User: The target is a fibronectin type III-like domain-containing protein from commelinids, possibly just one domain of it: MTDMRMRADPATGYPGRTYRFYNGKPVYQFGYGLSYSSHSYEFAAGTATSIYLNNSLSPQAQPTDPNTLSYDIASLGFNTCGELKISATVGVKNHGPMAGRHPVLLFSRWPSTEHGRPAKQLVGFQSVHLEAGESSKVEFSLSACEHLSRVMDDGRRVLDKGSHFLIVGDEEHEISIIA

The starting binder is a 76-residue minibinder: MRGRRSRRRRIMREHLIIILSVIKQAKKMYKLVKEEYDEFKEEGNEEEVEELREYLEMLREQLVQNFREIRRLLKQ

In silico complex, binder last:
């Protein structure tokens, strides 16, 4: 078990072999060409799934073009944006075999646009230390106007209606913006 | 009175506040990611270093776009 996976036998130039010697075991079989430790993620059940704009929109924030699916955050305004907060809790588990520090990166992806492939942005970053087999929860405080919006080519920052996604690793959590 | 002009100025001010908050958070996140980048680079973890490098570039691009928006609003 520990010998071959721990010895990430790096026929490929083996840069990490030496520090396993400090512990009396081969160090580099898991980090080289493979994940250093295997981690899994999950979104907590209490993470929001919908944001309703209709209770917060002023008359002047309504789109003038009926084909417009986006809201300029300038039109939404500070008070409305302050009400569109999201708390996301991410469970993280270290499946081992090693304890260590692990960066947890949270992305947001806005709905598909005319380009067809949605871009994502980094909206949260926290580092956690986990023993092998340990789980922990990481909380992210987000704002729709800050973390789910995108910058247009003309420089306006807009919040799209529709399905946004929070992403950590391979896990996705949908947040629908409904007007 | 001046209700329309005051409302437009307030909306512009509120938009600037939101953009500045986005910039502040992106700068904070850049510092945190940079600290992790430097630590992994010192440890020789090349794969994580390259991944974090991509995220640093993503954050830099976000900052550039938001500074461009500020310039537009301030009528440079």
């Amino acid at each position: 078990m520990t010998d071959m996976r721990m010895r990430a036998d790096p026929a490929t130039g083996y840069p990490g072999r030496t520090y396993r010697f400090y512990n009396g075991k081969p160090v580099y079989q898991f980090g080289y060409g493979l994940s250093y430790s295997s981690h899994s993620y999950e979104f907590a059940a209490g993470t929001a799934t919908s944001i309703y704009l209709n209770n917060s929109l002023s008359p002047q924030a309504q789109p003038t073009d009926p084909n417009t699916l986006s809201y300029d955050i300038a039109s939404l305004g500070f008070n409305t944006c302050g009400e569109l907060k999201i708390s996301a809790t991410v469970g993280v588990k270290n499946h081992g075999p090693m304890a260590g520090r692990h960066p947890v990166l949270l992305f947001s992806r806005w709905p598909s646009t005319e380009h067809g492939r949605p871009a994502k942005q980094l909206v949260g970053f926290q580092s956690v230390h986990l023993e092998a087999g340990e789980s922990s929860k990481v909380e992210f405080s987000l704002s729709a106007c800050e973390h789910l919006s995108r910058v247009m080519d003309d420089g306006r920052r807009v919040l799209d209606k529709g399905s946004h996604f929070l992403i950590v690793g391979d896990e996705e959590h949908e947040i629908s913006i409904i007007a | 009175m001046r209700g329309r002009r005051s409302r437009r100025r307030r909306i512009m001010r509120e938009h600037l506040i939101i953009i500045l908050s986005v910039i502040k958070q992106a700068k904070k996140m850049y510092k945190l990611v940079k600290e992790e980048y430097d630590e992994f680079k010192e440890e020789g973890n090349e794969e994580e270093v390259e991944e974090l490098r991509e995220y640093l570039e993503m954050l830099r691009e976000q900052l550039v776009q938001n500074f461009r928006e500020i310039r537009r609003l301030l009528k440079q």

Where do they meet?

Advisor: The binder's first helix runs from target I73, A74 and F78, past E146 and H147, to F125 and R101. Its second helix covers target L105, F107 and L122 and reaches R157. All structures and outcomes here are computed predictions, and none comes from an assay. Each binder mutant is compared with the reference, the best design so far, initially the starting one.

User: Binder S21 hydrogen-bonds to target E146. What does S21L do?

Advisor: It ranks far lower, with no reliable placement on the target. Leucine cannot form that hydrogen bond, and its bulk may crowd the glutamate.

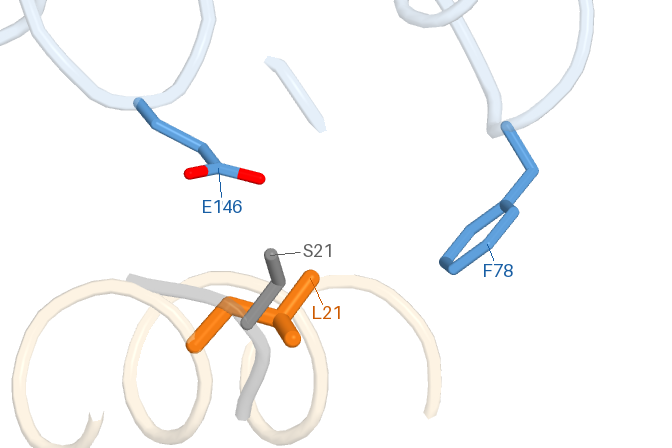
Close-up of S21L with target F78 and E146, showing the old side chain in gray, the new in orange and target residues in blue. Each close-up shows one of several predicted models, with close polar atoms joined by dashes; some don't hold up in repeat predictions, and the text doesn't count them.

User: E39 forms a salt bridge with target R101. What about E39M?

Advisor: This mutant comes out far ahead in the prediction and becomes the reference. M39 only grazes R101, but the binder shifts, and its R68 gains a salt bridge with target D153. The benefit may lie in that repositioning.

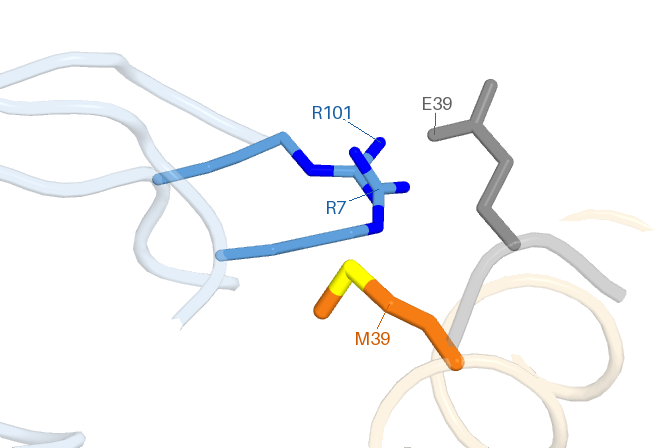
E39M with target R7 and R101.

User: E14 rests on target F78, and E48 brushes target Y36. How do E14M and E48M fare together?

Advisor: Computed binding goes down sharply. M14 contacts target A74, G77 and F78, and M48 meets target P103. However, the binder moves: its I18 leaves target F78 and C81, and the R68 bridge breaks. Those losses may outweigh the gains, though neither mutation can be blamed individually.

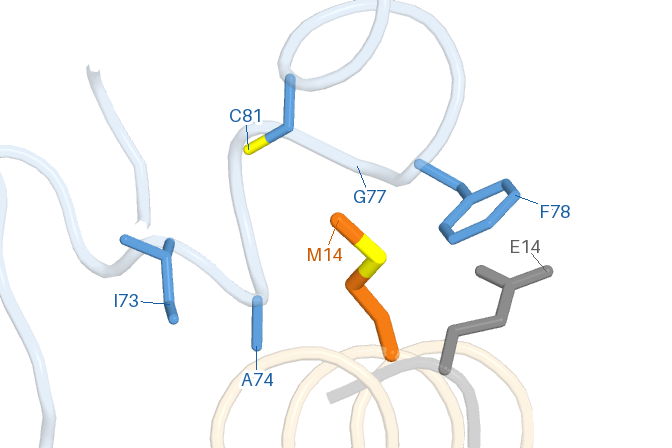
E14M with target I73, A74, G77, F78 and C81.

User: Y55 lies against target L105 and F107. What if E48M is paired with Y55N?

Advisor: The pair ranks higher, and both mutations enter the reference. M48 again meets target P103, while N55 keeps only L105. Methionine against proline is a plausible hydrophobic gain, but the credit cannot be divided.

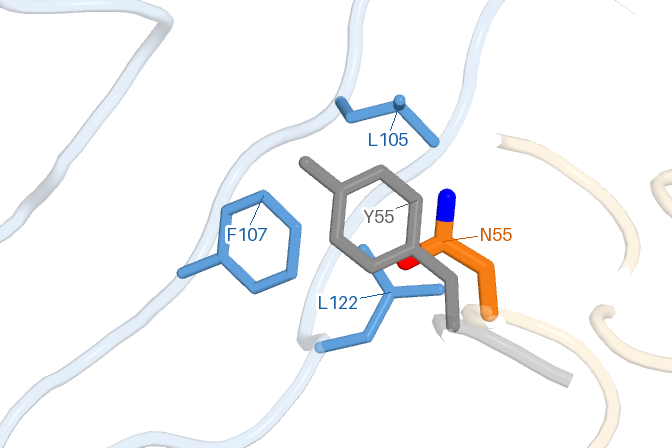
Y55N with target L105, F107 and L122.

User: I18 nestles against target I73, F78 and C81. And I18V?

Advisor: It falls far behind in the prediction. V18 retains only I73, and binder E69 loses its packing against target R157, although E14 gains contacts with target G77 and F78. Valine probably underfills this hydrophobic patch.

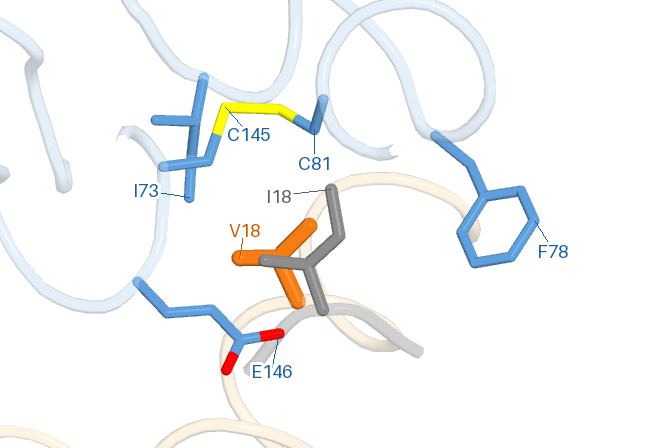
I18V with target I73, F78, C81, C145 and E146.

User: I11 sits on target A74. What happens with I11K?

Advisor: Computed binding goes down. K11 hardly reaches A74, so a small hydrophobic contact seems to weaken in this pose.

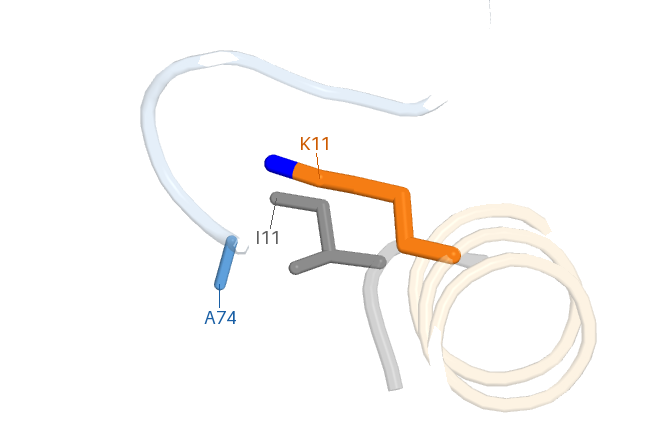
I11K with target A74.

User: E46 has no lasting contact with the target. Does E46Y matter?

Advisor: The mutant ranks lower. Y46 finds no stable partner either, so the contacts leave the drop unexplained.

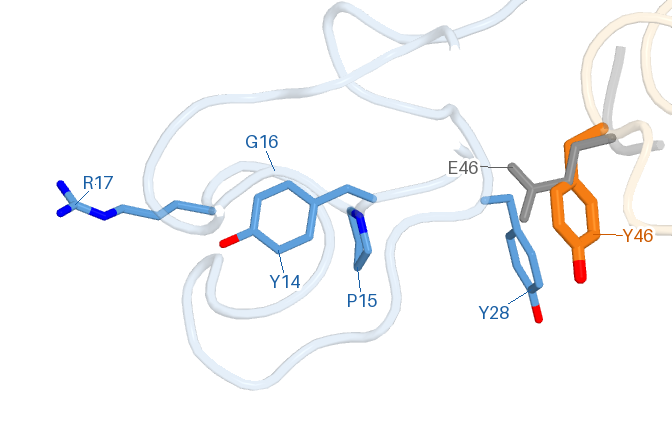
E46Y with target Y14, P15, G16, R17 and Y28.

User: V33 touches target F125. What about V33Q, together with E46D at that free position?

Advisor: They come out far behind in the prediction. Q33 still touches F125 and D46 stays free, while binder E69 trades its salt bridge and packing with target R157 for a backbone hydrogen bond to R156. A polar amide may suit the aromatic ring poorly, but the two effects are not separated.

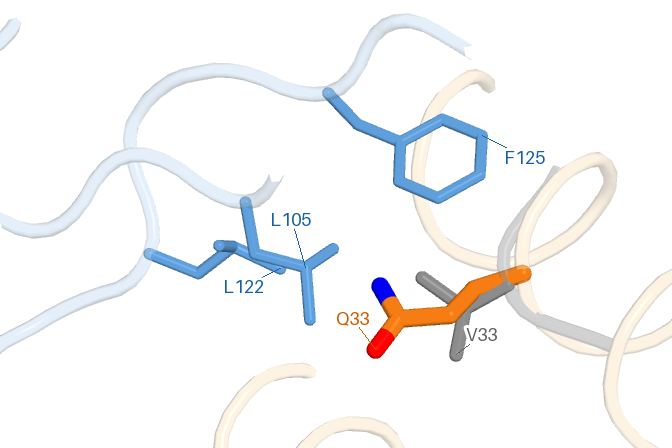
V33Q with target L105, L122 and F125, the old binder overlaid on the new pose.

User: H15 leans on target I73 and A74. How does H15L compare?

Advisor: It ranks about level, so the reference keeps histidine. Leucine covers the same two residues, apparently an adequate substitute here.

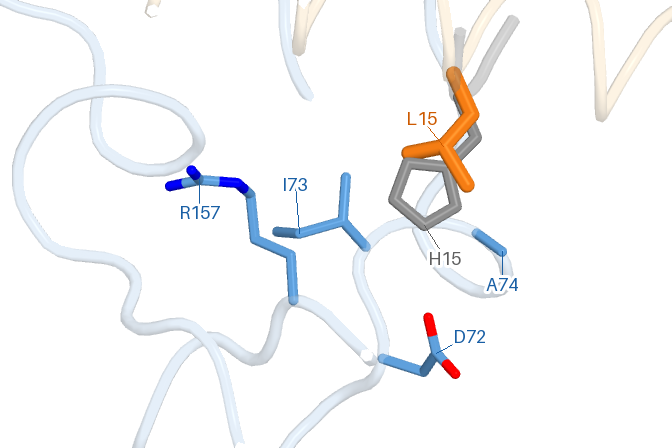
H15L with target D72, I73, A74 and R157.

User: F40 contacts target P103, and N55 target L105. What do F40Y and N55R do together?

Advisor: Computed binding goes down. Y40 only skims target R101 and P103, and R55 moves from L105 to F107. Looser packing on the proline could contribute, as could the added charge on a hydrophobic surface.

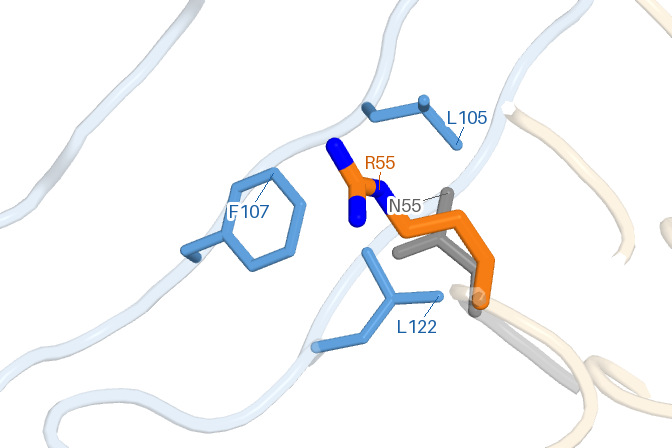
N55R with target L105, F107 and L122.

User: E69 touches target V151, G155 and R157, forming a salt bridge with the last. What about E69A?

Advisor: It ranks higher and is the new reference. A69 touches only G155. Binder E14 gains target A74 and a hydrogen bond to the F78 backbone, and H15 bonds to target D72. Meanwhile I18 leaves target F78 and C81, and binder R72 leaves G155. A small side chain may let the helices settle differently.

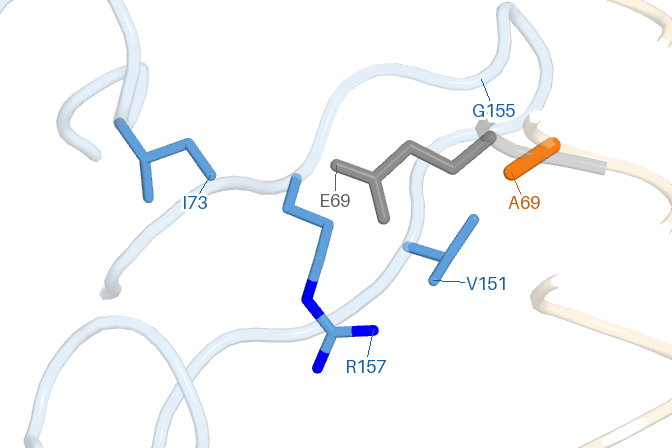
E69A with target I73, V151, G155 and R157.

User: From that single contact with target G155, where does A69M lead?

Advisor: The mutant ranks far lower. M69 spreads over target V151, G155, R156 and R157, and binder R72 regains G155. But H15 loses its packing on R156 and its bond to the R157 backbone, and E14 leaves target A74. Like glutamate, methionine may be too long to let the first helix sit close.

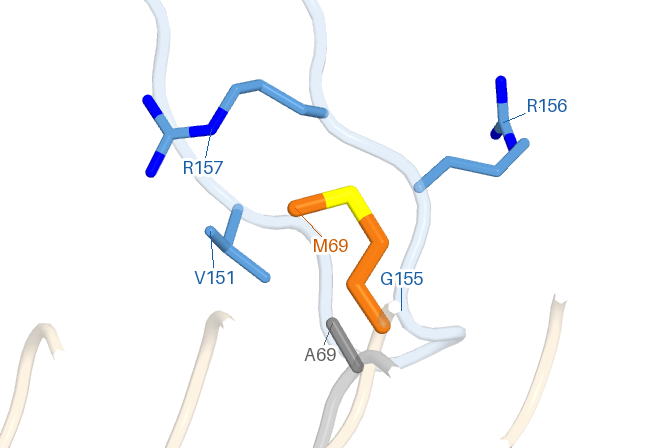
A69M with target V151, G155, R156 and R157.

User: I11 still sits on target A74. How does I11K fare in this reference?

Advisor: Computed binding is essentially unchanged, and isoleucine stays. This time lysine packs against A74, perhaps through its hydrocarbon stem, which suggests that its cost depends on the pose.

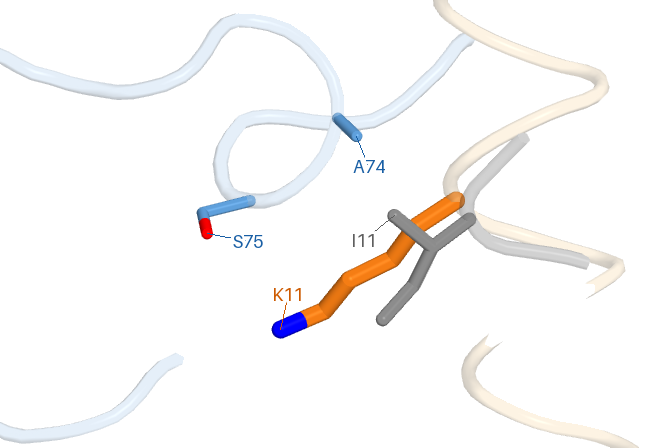
I11K with target A74 and S75.

User: And E46Y, with E46 still free of steady contacts?

Advisor: It comes out roughly even in the prediction and is not kept. Y46 now reaches target Y19, and binder E36 adds packing against target R101, without evident benefit.

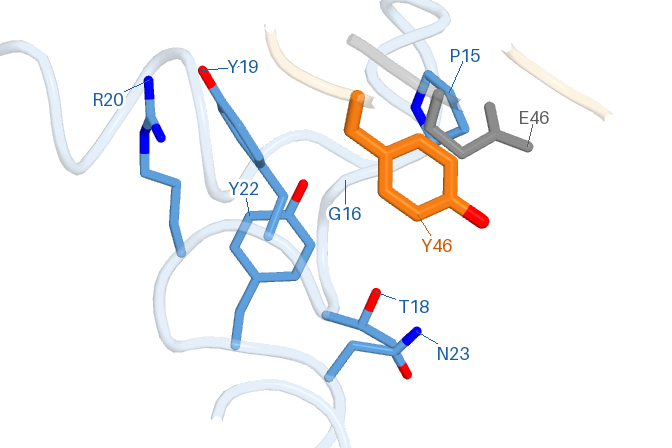
E46Y with target P15, G16, T18, Y19, R20, Y22 and N23.

User: I18 now contacts target I73, C145 and E146. What does I18M do?

Advisor: It ranks lower. M18 keeps those partners and adds C81, and new contacts appear farther along the binder. Yet E14 loses its bond to the target F78 backbone, and H15 leaves target I73. With valine also behind, isoleucine's particular size and shape seem to matter.

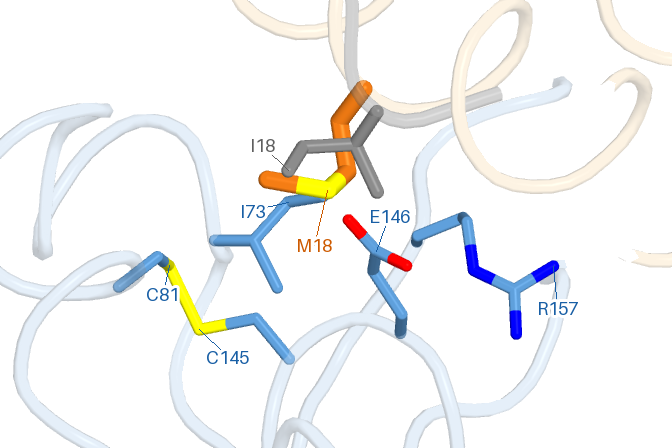
I18M with target I73, C81, C145, E146 and R157.

User: Binder R72 hydrogen-bonds to the backbone of target D153 and touches D154. What about R72I?

Advisor: The ranking hardly moves, so arginine remains. I72 lies against target D154 and G155, and that packing may offset the lost hydrogen bond.

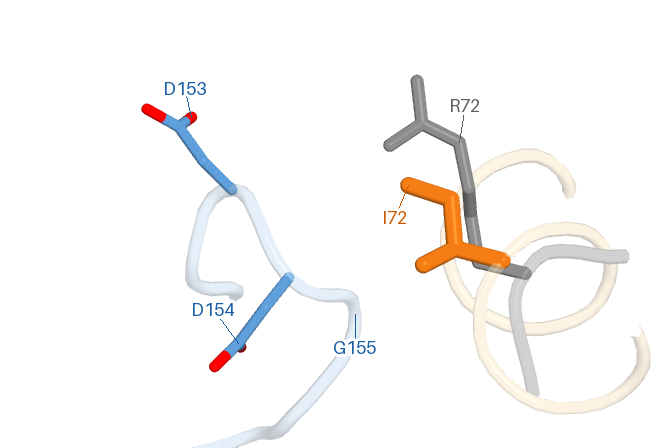
R72I with target D153, D154 and G155.

User: Q25 hydrogen-bonds to target E146 and H147, and L59 touches target L122. How do Q25R and L59M fare together?

Advisor: They come out behind in the prediction. R25 forms a salt bridge with E146 but loses H147, while M59 keeps L122. Binder H15, I18 and L52 lose contact with target I73, E146 and P103 respectively, though H15 gains packing on D72. Glutamine's two bonds may fit better, but either mutation could be responsible.

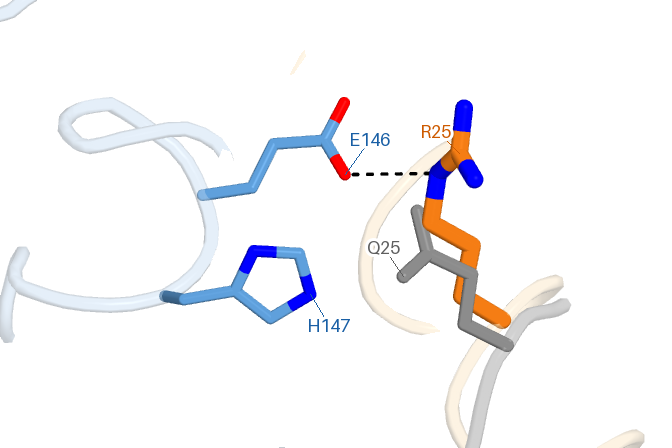
Q25R with target E146 and H147.

User: Which design is best overall?

Advisor: The one carrying E39M, E48M, Y55N and E69A. It ranks far higher than the start, with a confidently predicted interface: MRGRRSRRRRIMREHLIIILSVIKQAKKMYKLVKEEYDMFKEEGNEEMVEELRENLEMLREQLVQNFRAIRRLLKQ

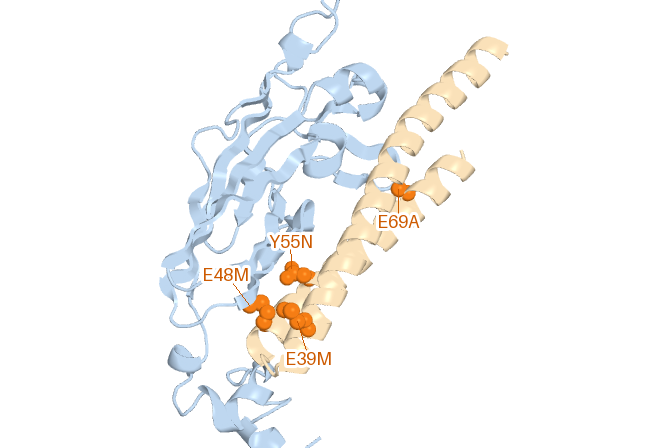
The final complex, with the target pale blue, the binder pale orange and side chains that differ from the start as orange spheres.

User: So what does this target want from a binder?

Advisor: The predictions favor isoleucine at binder position 18, against target I73 and C145, and a small hydrogen-bonding residue at 21, facing target E146. They favor methionine over glutamate at 39, and alanine at 69 beside target G155. M48 with N55 is favored as a pair.

The best design also keeps Q25 on target E146 and H147, hydrophobic M29, L32 and V33 on target F125, F40 on target P103, and M58 and L59 on target L122. Binder E36 pairs with target R101, and N66 with target R157. These positions were changed only in pairs or not at all, so their individual needs are less certain.

The predictions argue against leucine at 21, valine or methionine at 18, and long side chains at 69. Extra contacts or a salt bridge are no guarantee of a higher rank, so each mutation is best judged by how the whole binder sits afterward.